# Side-chain choices in a minibinder against a DJ-1/PfpI domain protein

The target was a DJ-1/PfpI domain-containing protein from Bacillaceae.

Target sequence: MKKKVLVYLYPQFREVEIMTTLSIIGKKYEVLPFSLLPGTVTSECGLMMQPTIKMKNISPMDYEMLIIPGGKQAFTQGNPRLLHLLQVFDREGIKIAAIGNGAAILGRAGILNGKSYTISLREEEFTKTANWLNGTYVAKQIVEDKNLLTAKSHAYIDFGLMIGDRLQCFDGLEEYNFFKGTSSF

Starting minibinder: MELNYDLFGAKKDPKKAIEAMKEFAKKQGGLTDEEVEELLKEAKDDPEYFLILIEAKVEVKAGQDEDDVRALLEYNTDLTPEQIEEVLRIVFGR

Modelled complex:
């Protein structure tokens, strides 16, 4: 049976932050997008994506990872079912990967406490999230601490490469180099 | 209302779940003490209904309108349409 990865989609999510990751893992993993609202979720650039699982049907132990993109609406993502789901994933040591300002959602869930992380925030976003960011900020492109992987928004290629490595998705260096953009082909 | 992963341990210890939900609503949900106590009063100590009221109120405070909150409740809960309208009445202050 194919292993599963969850992806949280919300209005105006920044698709560029996760598309390389999804392309890498989709060959070996069943990718299951979920959202809070019915119907399609429209990304920042206008792509309409259809979630395939309802949050109420998620059993956390069935998944290898939960992926959270950033987006314009990251700071309104306070649904208690979502935030508690994150707490369960963290308590069980299940991998959680967040990119851009998506790490603020992890902070809101309280799972950054006692962990190192990185994040991309605009100045106006900082005032909205200051009370949530109780971990140790590290000024690196990607930070991995226990089950959490966080990345700057612009590091979306390396984000995908690291996730692919952790989930053992690459069959060889040619595939890796293709996604890294260093392929000779 | 069934929880696939026993949110806040409501099935095992409802009173403990309510206290955890109160803390969650204030610290992560952005609700005031007064808002949390008002919702708890409406929930009559039913932890699953309390969670639904918190969920709806968080979305209202995030700027979602009545149609969006209705859709969220239809999608994420097993409430009847009548129960959903009661939740909306409570969280929009009608």
């Amino acid at each position: 049976m194919k292993k599963k990865v969850l992806v949280y989609l919300y209005p105006q999510f920044r698709e560029v932050e996760i598309m390389t990751t999804l392309s890498i893992i989709g060959k070996k993993y069943e990718v299951l997008p979920f959202s809070l609202l019915p119907g399609t979720v429209t990304s920042e650039c206008g792509l309409m994506m259809q979630p395939t699982i309802k949050m109420k049907n998620i059993s956390p132990m069935d998944y290898e990872m939960l992926i959270i993109p950033g987006g314009k609406q990251a700071f309104t993502q306070g649904n208690p079912r979502l935030l508690h789901l994150l707490q369960v994933f963290d308590r069980e040591g299940i991998k959680i990967a967040a990119i851009g300002n998506g790490a603020a959602i992890l902070g809101r869930a309280g799972i950054l406490n006692g962990k190192s992380y990185t994040i991309s925030l605009r100045e106006e976003e900082f005032t909205k999230t200051a009370n949530w960011l109780n971990g140790t900020y590290v000024a690196k492109q990607i930070v991995e601490d226990k089950n959490l992987l966080t990345a700057k928004s612009h590091a979306y290629i390396d984000f995908g490469l690291m996730i692919g490595d952790r989930l053992q998705c690459f069959d060889g260096l040619e595939e890796y180099n293709f996604f890294k953009g260093t392929s000779s082909f | 209302m069934e929880l696939n992963y026993d949110l806040f341990g409501a099935k095992k210890d409802p009173k403990k779940a309510i206290e955890a939900m109160k803390e969650f609503a204030k610290k992560q949900g952005g609700l005031t003490d007064e808002e949390v106590e008002e919702l708890l009063k409406e929930a009559k100590d039913d932890p699953e209904y309390f969670l639904i009221l918190i969920e709806a109120k968080v979305e209202v405070k995030a700027g979602q309108d009545e149609d969006d909150v209705r859709a969220l409740l239809e999608y994420n809960t097993d409430l009847t349409p009548e129960q959903i309208e009661e939740v909306l009445r409570i969280v929009f202050g009608r």

All structures and binding effects here were computed, and would need to be confirmed by experiment.

## Binder helix 4 and the N-terminal loop

Step 1 combined E2G/D68Y, and predicted binding was greatly improved. Binder position 2, in a loop, had no stable contact with either side chain. On helix 4, D68 had only grazed target L37, whereas Y68 rested against it. An aromatic ring plausibly suits a leucine better than a carboxylate does, although neither substitution was tested alone. Elsewhere, binder F24 gained contact with target H84, and binder Q28 exchanged a backbone hydrogen bond with target R108 for a hydrogen bond to Q87. This variant became the working design.

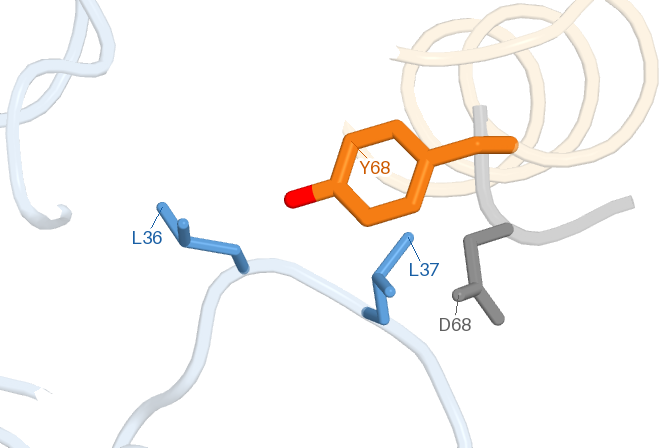
D68Y beside target L36 and L37, with the old side chain in gray, the new one in orange and target residues in blue. The close-ups each come from a single predicted structure, whose polar contacts are dashed; the discussion ignores those that don't recur across predictions.

Step 2, F8M in the binder's N-terminal loop, was strongly disfavored by the calculation and was dropped. Methionine still lay against target H84 and even added a backbone hydrogen bond to it. However, binder F24 lost target H84 and Q87, and binder Q28 lost target L83. The ring at position 8 may have helped seat neighboring parts of the interface.

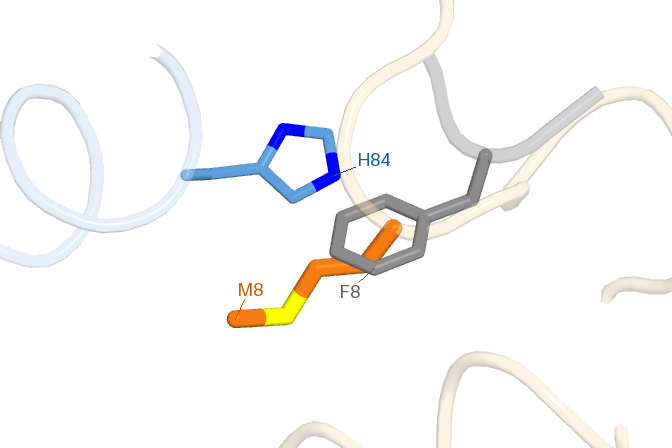
F8M next to target H84.

In step 3, A71S on helix 4 left predicted binding essentially unchanged. Alanine and serine both just brushed target L37 and P38, so the added hydroxyl apparently had little to gain or disturb. The working design kept alanine.

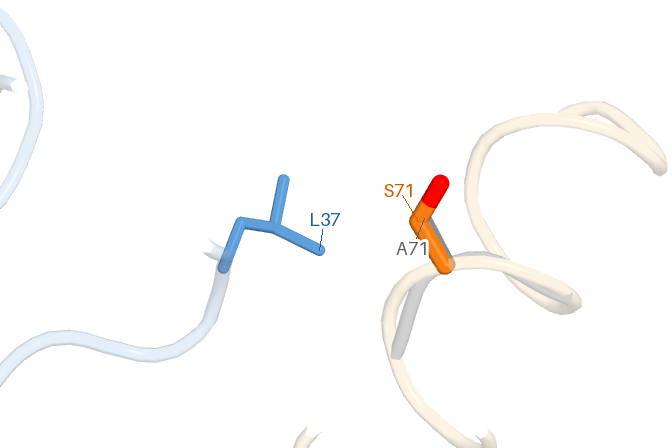
A71S near target L37.

With Y75W in step 4, computed binding went down. On helix 4, tyrosine had spanned target L36, L37, P38 and K54; tryptophan held the others but lost L36. The larger ring seemed a poorer match for this target loop, and Y75 stayed.

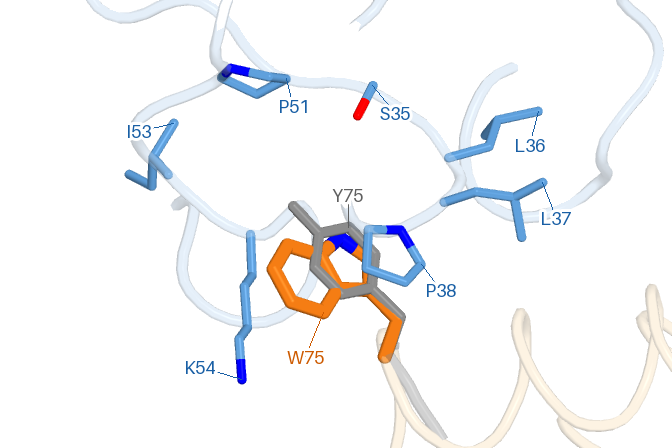
Y75W with target L36, L37, P38, K54 and their neighbors.

## The target surface from N79 to A109

Step 5 introduced E59Q on helix 3, which was far inferior by the score and was set aside. Glutamate had formed a hydrogen bond with target N79, while glutamine made no lasting contact. Binder Q28 also lost its hold on target L83, Q87 and A109. Since glutamate and glutamine are similar in size, the charged, stronger hydrogen-bond acceptor probably mattered.

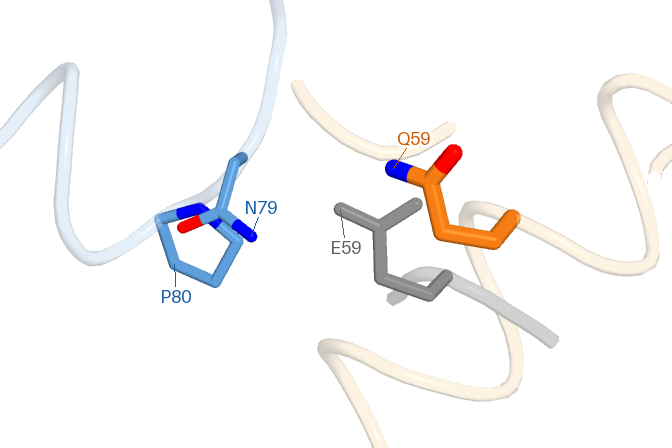
E59Q beside target N79 and P80.

Predicted binding was sharply reduced by Q28L on helix 1 in step 6. Glutamine had touched target L83 and A109 while hydrogen bonding to Q87. Leucine, which has no polar side-chain group, kept only A109. The site appeared to reward an amide next to its nonpolar contacts, and Q28 was retained.

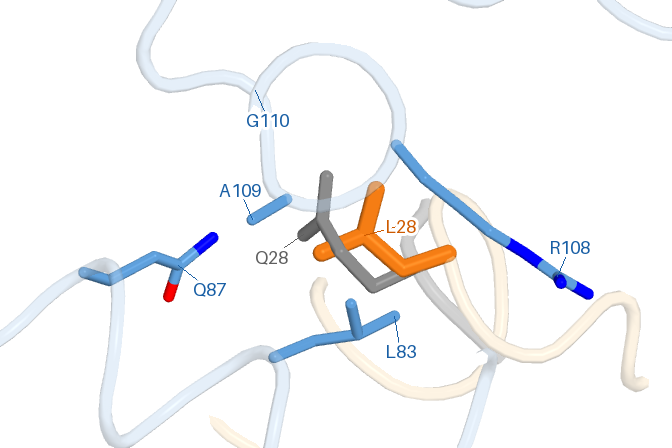
Q28L among target L83, Q87, R108, A109 and G110.

Step 7, F8I, was predicted to be highly damaging and was not kept. Isoleucine still met target H84, but binder F24 and Q28 lost the same contacts as with methionine. Hydrophobicity alone therefore seemed insufficient to replace the flat ring.

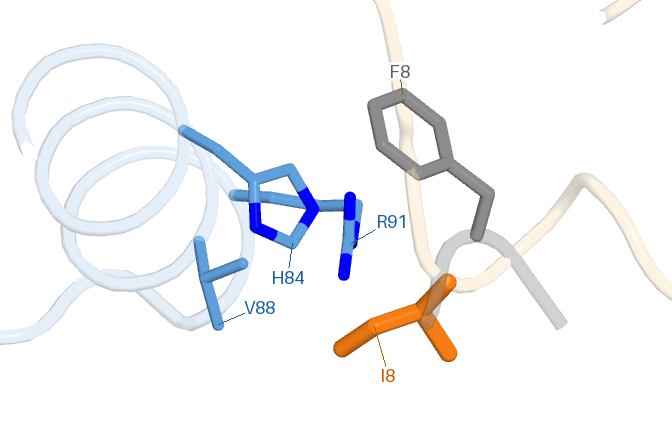
F8I with target H84, V88 and R91.

Step 8 paired F24M/A71S, and computed binding fell steeply. On helix 1, F24 had covered target P80, L83, H84 and Q87, whereas methionine reached only P80. Binder S71 again skimmed target L37 and P38. Because A71S alone had been tolerated, F24M was the likely cause, perhaps because a slender chain could not cover this helical face. Neither substitution was carried forward.

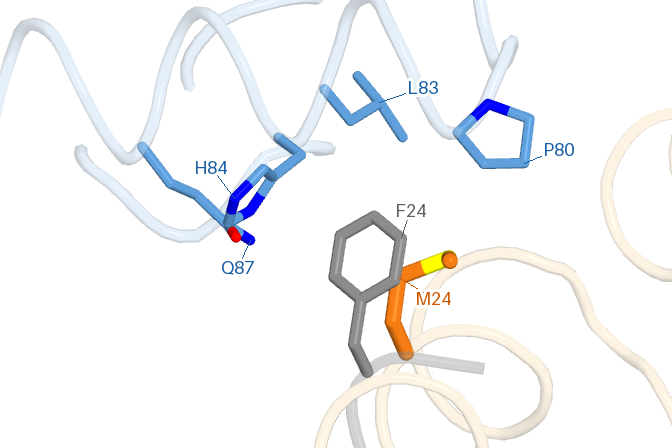
F24M facing target P80, L83, H84 and Q87.

The calculation also strongly disfavored F8N in step 9. The small polar asparagine had no stable contact, even with target H84, and the losses at binder F24 and Q28 recurred. Flexible, branched and polar replacements had now fared alike, which suggested a need for the aromatic ring. F8 remained.

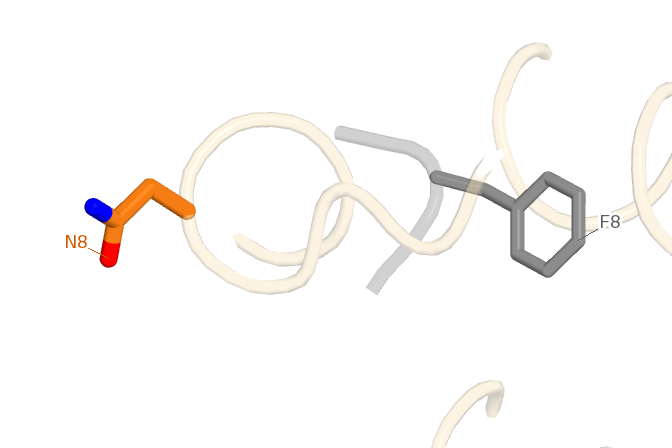
F8N, with the old binder superimposed on the new pose.

## The binder's N-terminus and helical contacts

Step 10, L3D in the N-terminal loop, reduced predicted binding and was discarded. Leucine had made glancing contact with target R81. Aspartate might have been expected to pair with that arginine, but it found no steady partner. So small a contact change did not readily explain the result.

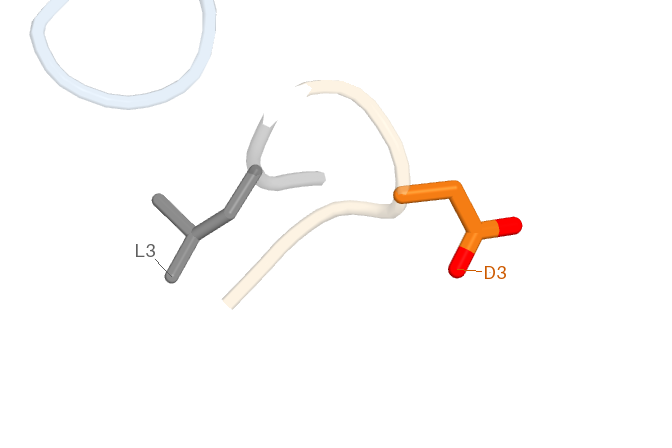
L3D, with the old binder overlaid on the new pose.

In step 11, L72F on helix 4 was far inferior by the score. Leucine had nestled against target L36 and L37, while phenylalanine touched L36 and N79. Binder F24 and Q28 both lost contact with target Q87. The bulkier ring may have disturbed how the binder sat, and the working design kept L72.

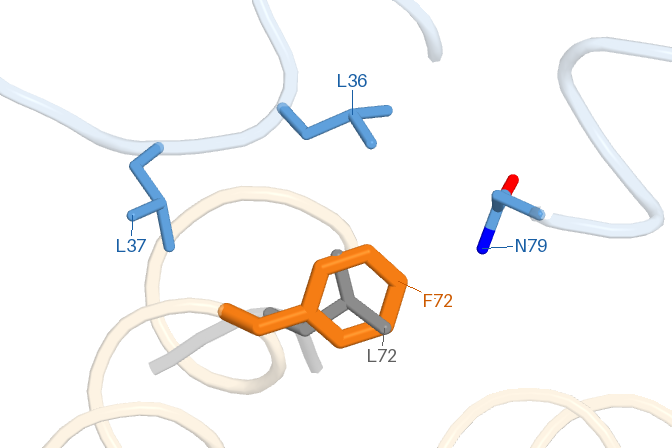
L72F beside target L36, L37 and N79.

Step 12, F24M/Y68F, was predicted to be very damaging, and neither substitution was adopted. Binder M24 again held only target P80, while binder F68 preserved the contact with target L37. The hydrogen bonds from binder Q28 and E59 to target Q87 and N79, respectively, disappeared. The resemblance to step 8 pointed toward F24M, but the separate effect of Y68F remained unknown.

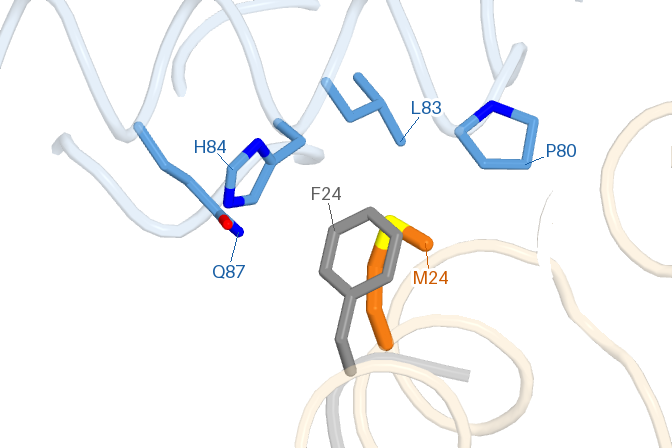
F24M alongside target P80, L83, H84 and Q87.

Computed binding went down with I54M/L72F in step 13. On helix 3, I54 had lightly touched target P80, and methionine made no persistent contact. Binder F72 again gave up target L37, this time meeting L36, N79 and R81. The pose shifted: binder N4 and Y5 gained contacts while F24 and Q28 lost some. The decline was smaller than for L72F alone, so I54M may have softened it, but the pair was not kept.

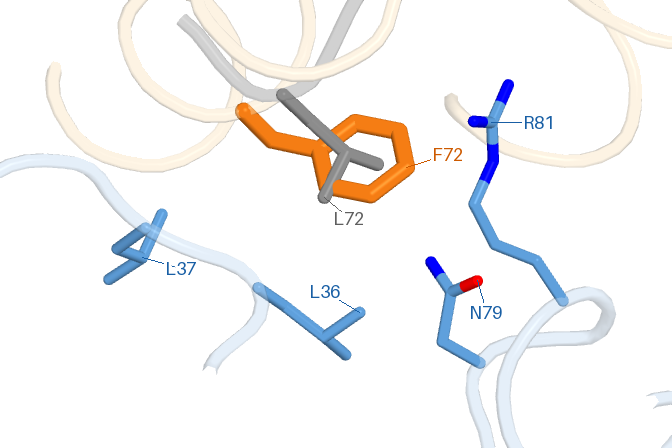
L72F with target L36, L37, N79 and R81.

Step 14 made Y75V, and predicted binding was greatly reduced. Of the target residues that tyrosine had spanned, the short valine reached only P38. The binder also moved, and its F8 and F24 both came away from target H84. Taken with Y75W, this suggested that tyrosine's particular reach and shape fitted the site, and it was retained.

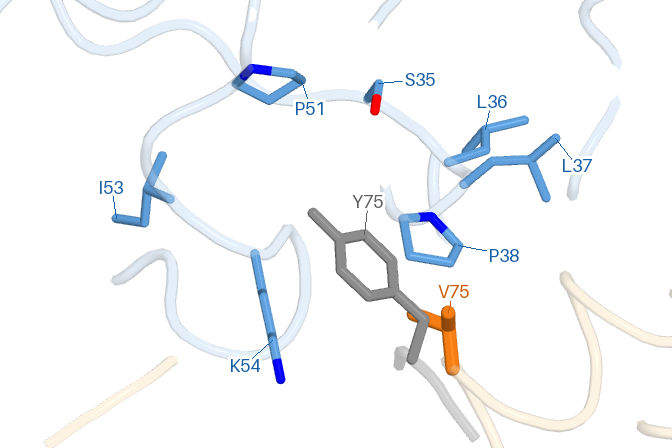
Y75V with target L36, L37, P38, K54 and nearby residues.

Step 15, L51F on helix 3, was favored by the calculation. In the working design, leucine had lacked a stable target contact, whereas phenylalanine lay against target P80, R81 and H84. A broad ring can stack with proline, arginine and histidine, which probably outweighed the loss of a backbone hydrogen bond between binder N76 and target R81. L51F joined the working design.

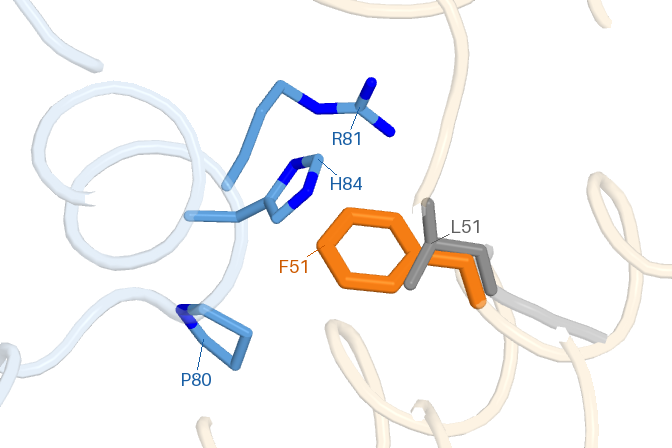
L51F facing target P80, R81 and H84.

## The interface as a whole

The best design overall carried E2G/L51F/D68Y and was far superior to the start by the score, with a confidently predicted interface.

Final sequence: MGLNYDLFGAKKDPKKAIEAMKEFAKKQGGLTDEEVEELLKEAKDDPEYFFILIEAKVEVKAGQDEDYVRALLEYNTDLTPEQIEEVLRIVFGR

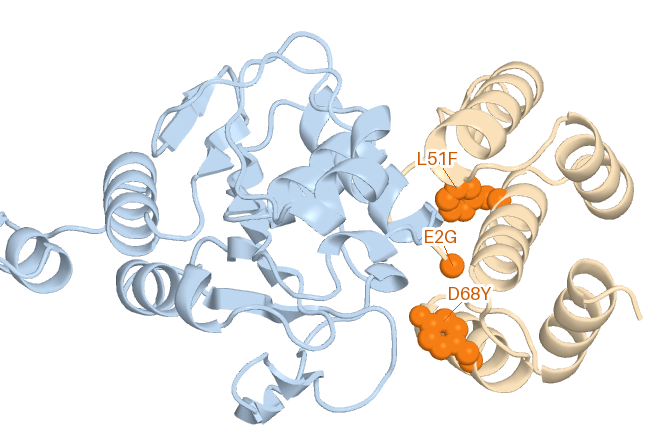
The final complex, with the target in pale blue, the binder in pale orange and side chains that differ from the start as orange spheres.

Against the target helix running from P80, the predictions favored aromatic rings at binder positions 8, 24 and 51, all of which met target H84. Around them, they favored binder Q28 and E59 as hydrogen-bond partners for target Q87 and N79. At the target's L36–P38 loop, they preferred leucine at binder position 72 and tyrosine at 75, and probably a ring at 68, though Y68 arrived together with G2. The modelled interface also included salt bridges from binder E55 to target R81 and from binder D78 to target K56, neither of which was tested by substitution.

The calculation tolerated serine at binder position 71. It disfavored nonaromatic replacements at 8 and 24, leucine at 28, loss of the charge at 59, aspartate at 3, added bulk at 72, and both the larger and the smaller residue tried at 75. Every large predicted loss came with lost contacts at binder F24 or Q28, even when the substitution lay elsewhere, so the predictions favored adding contact while leaving those two residues seated.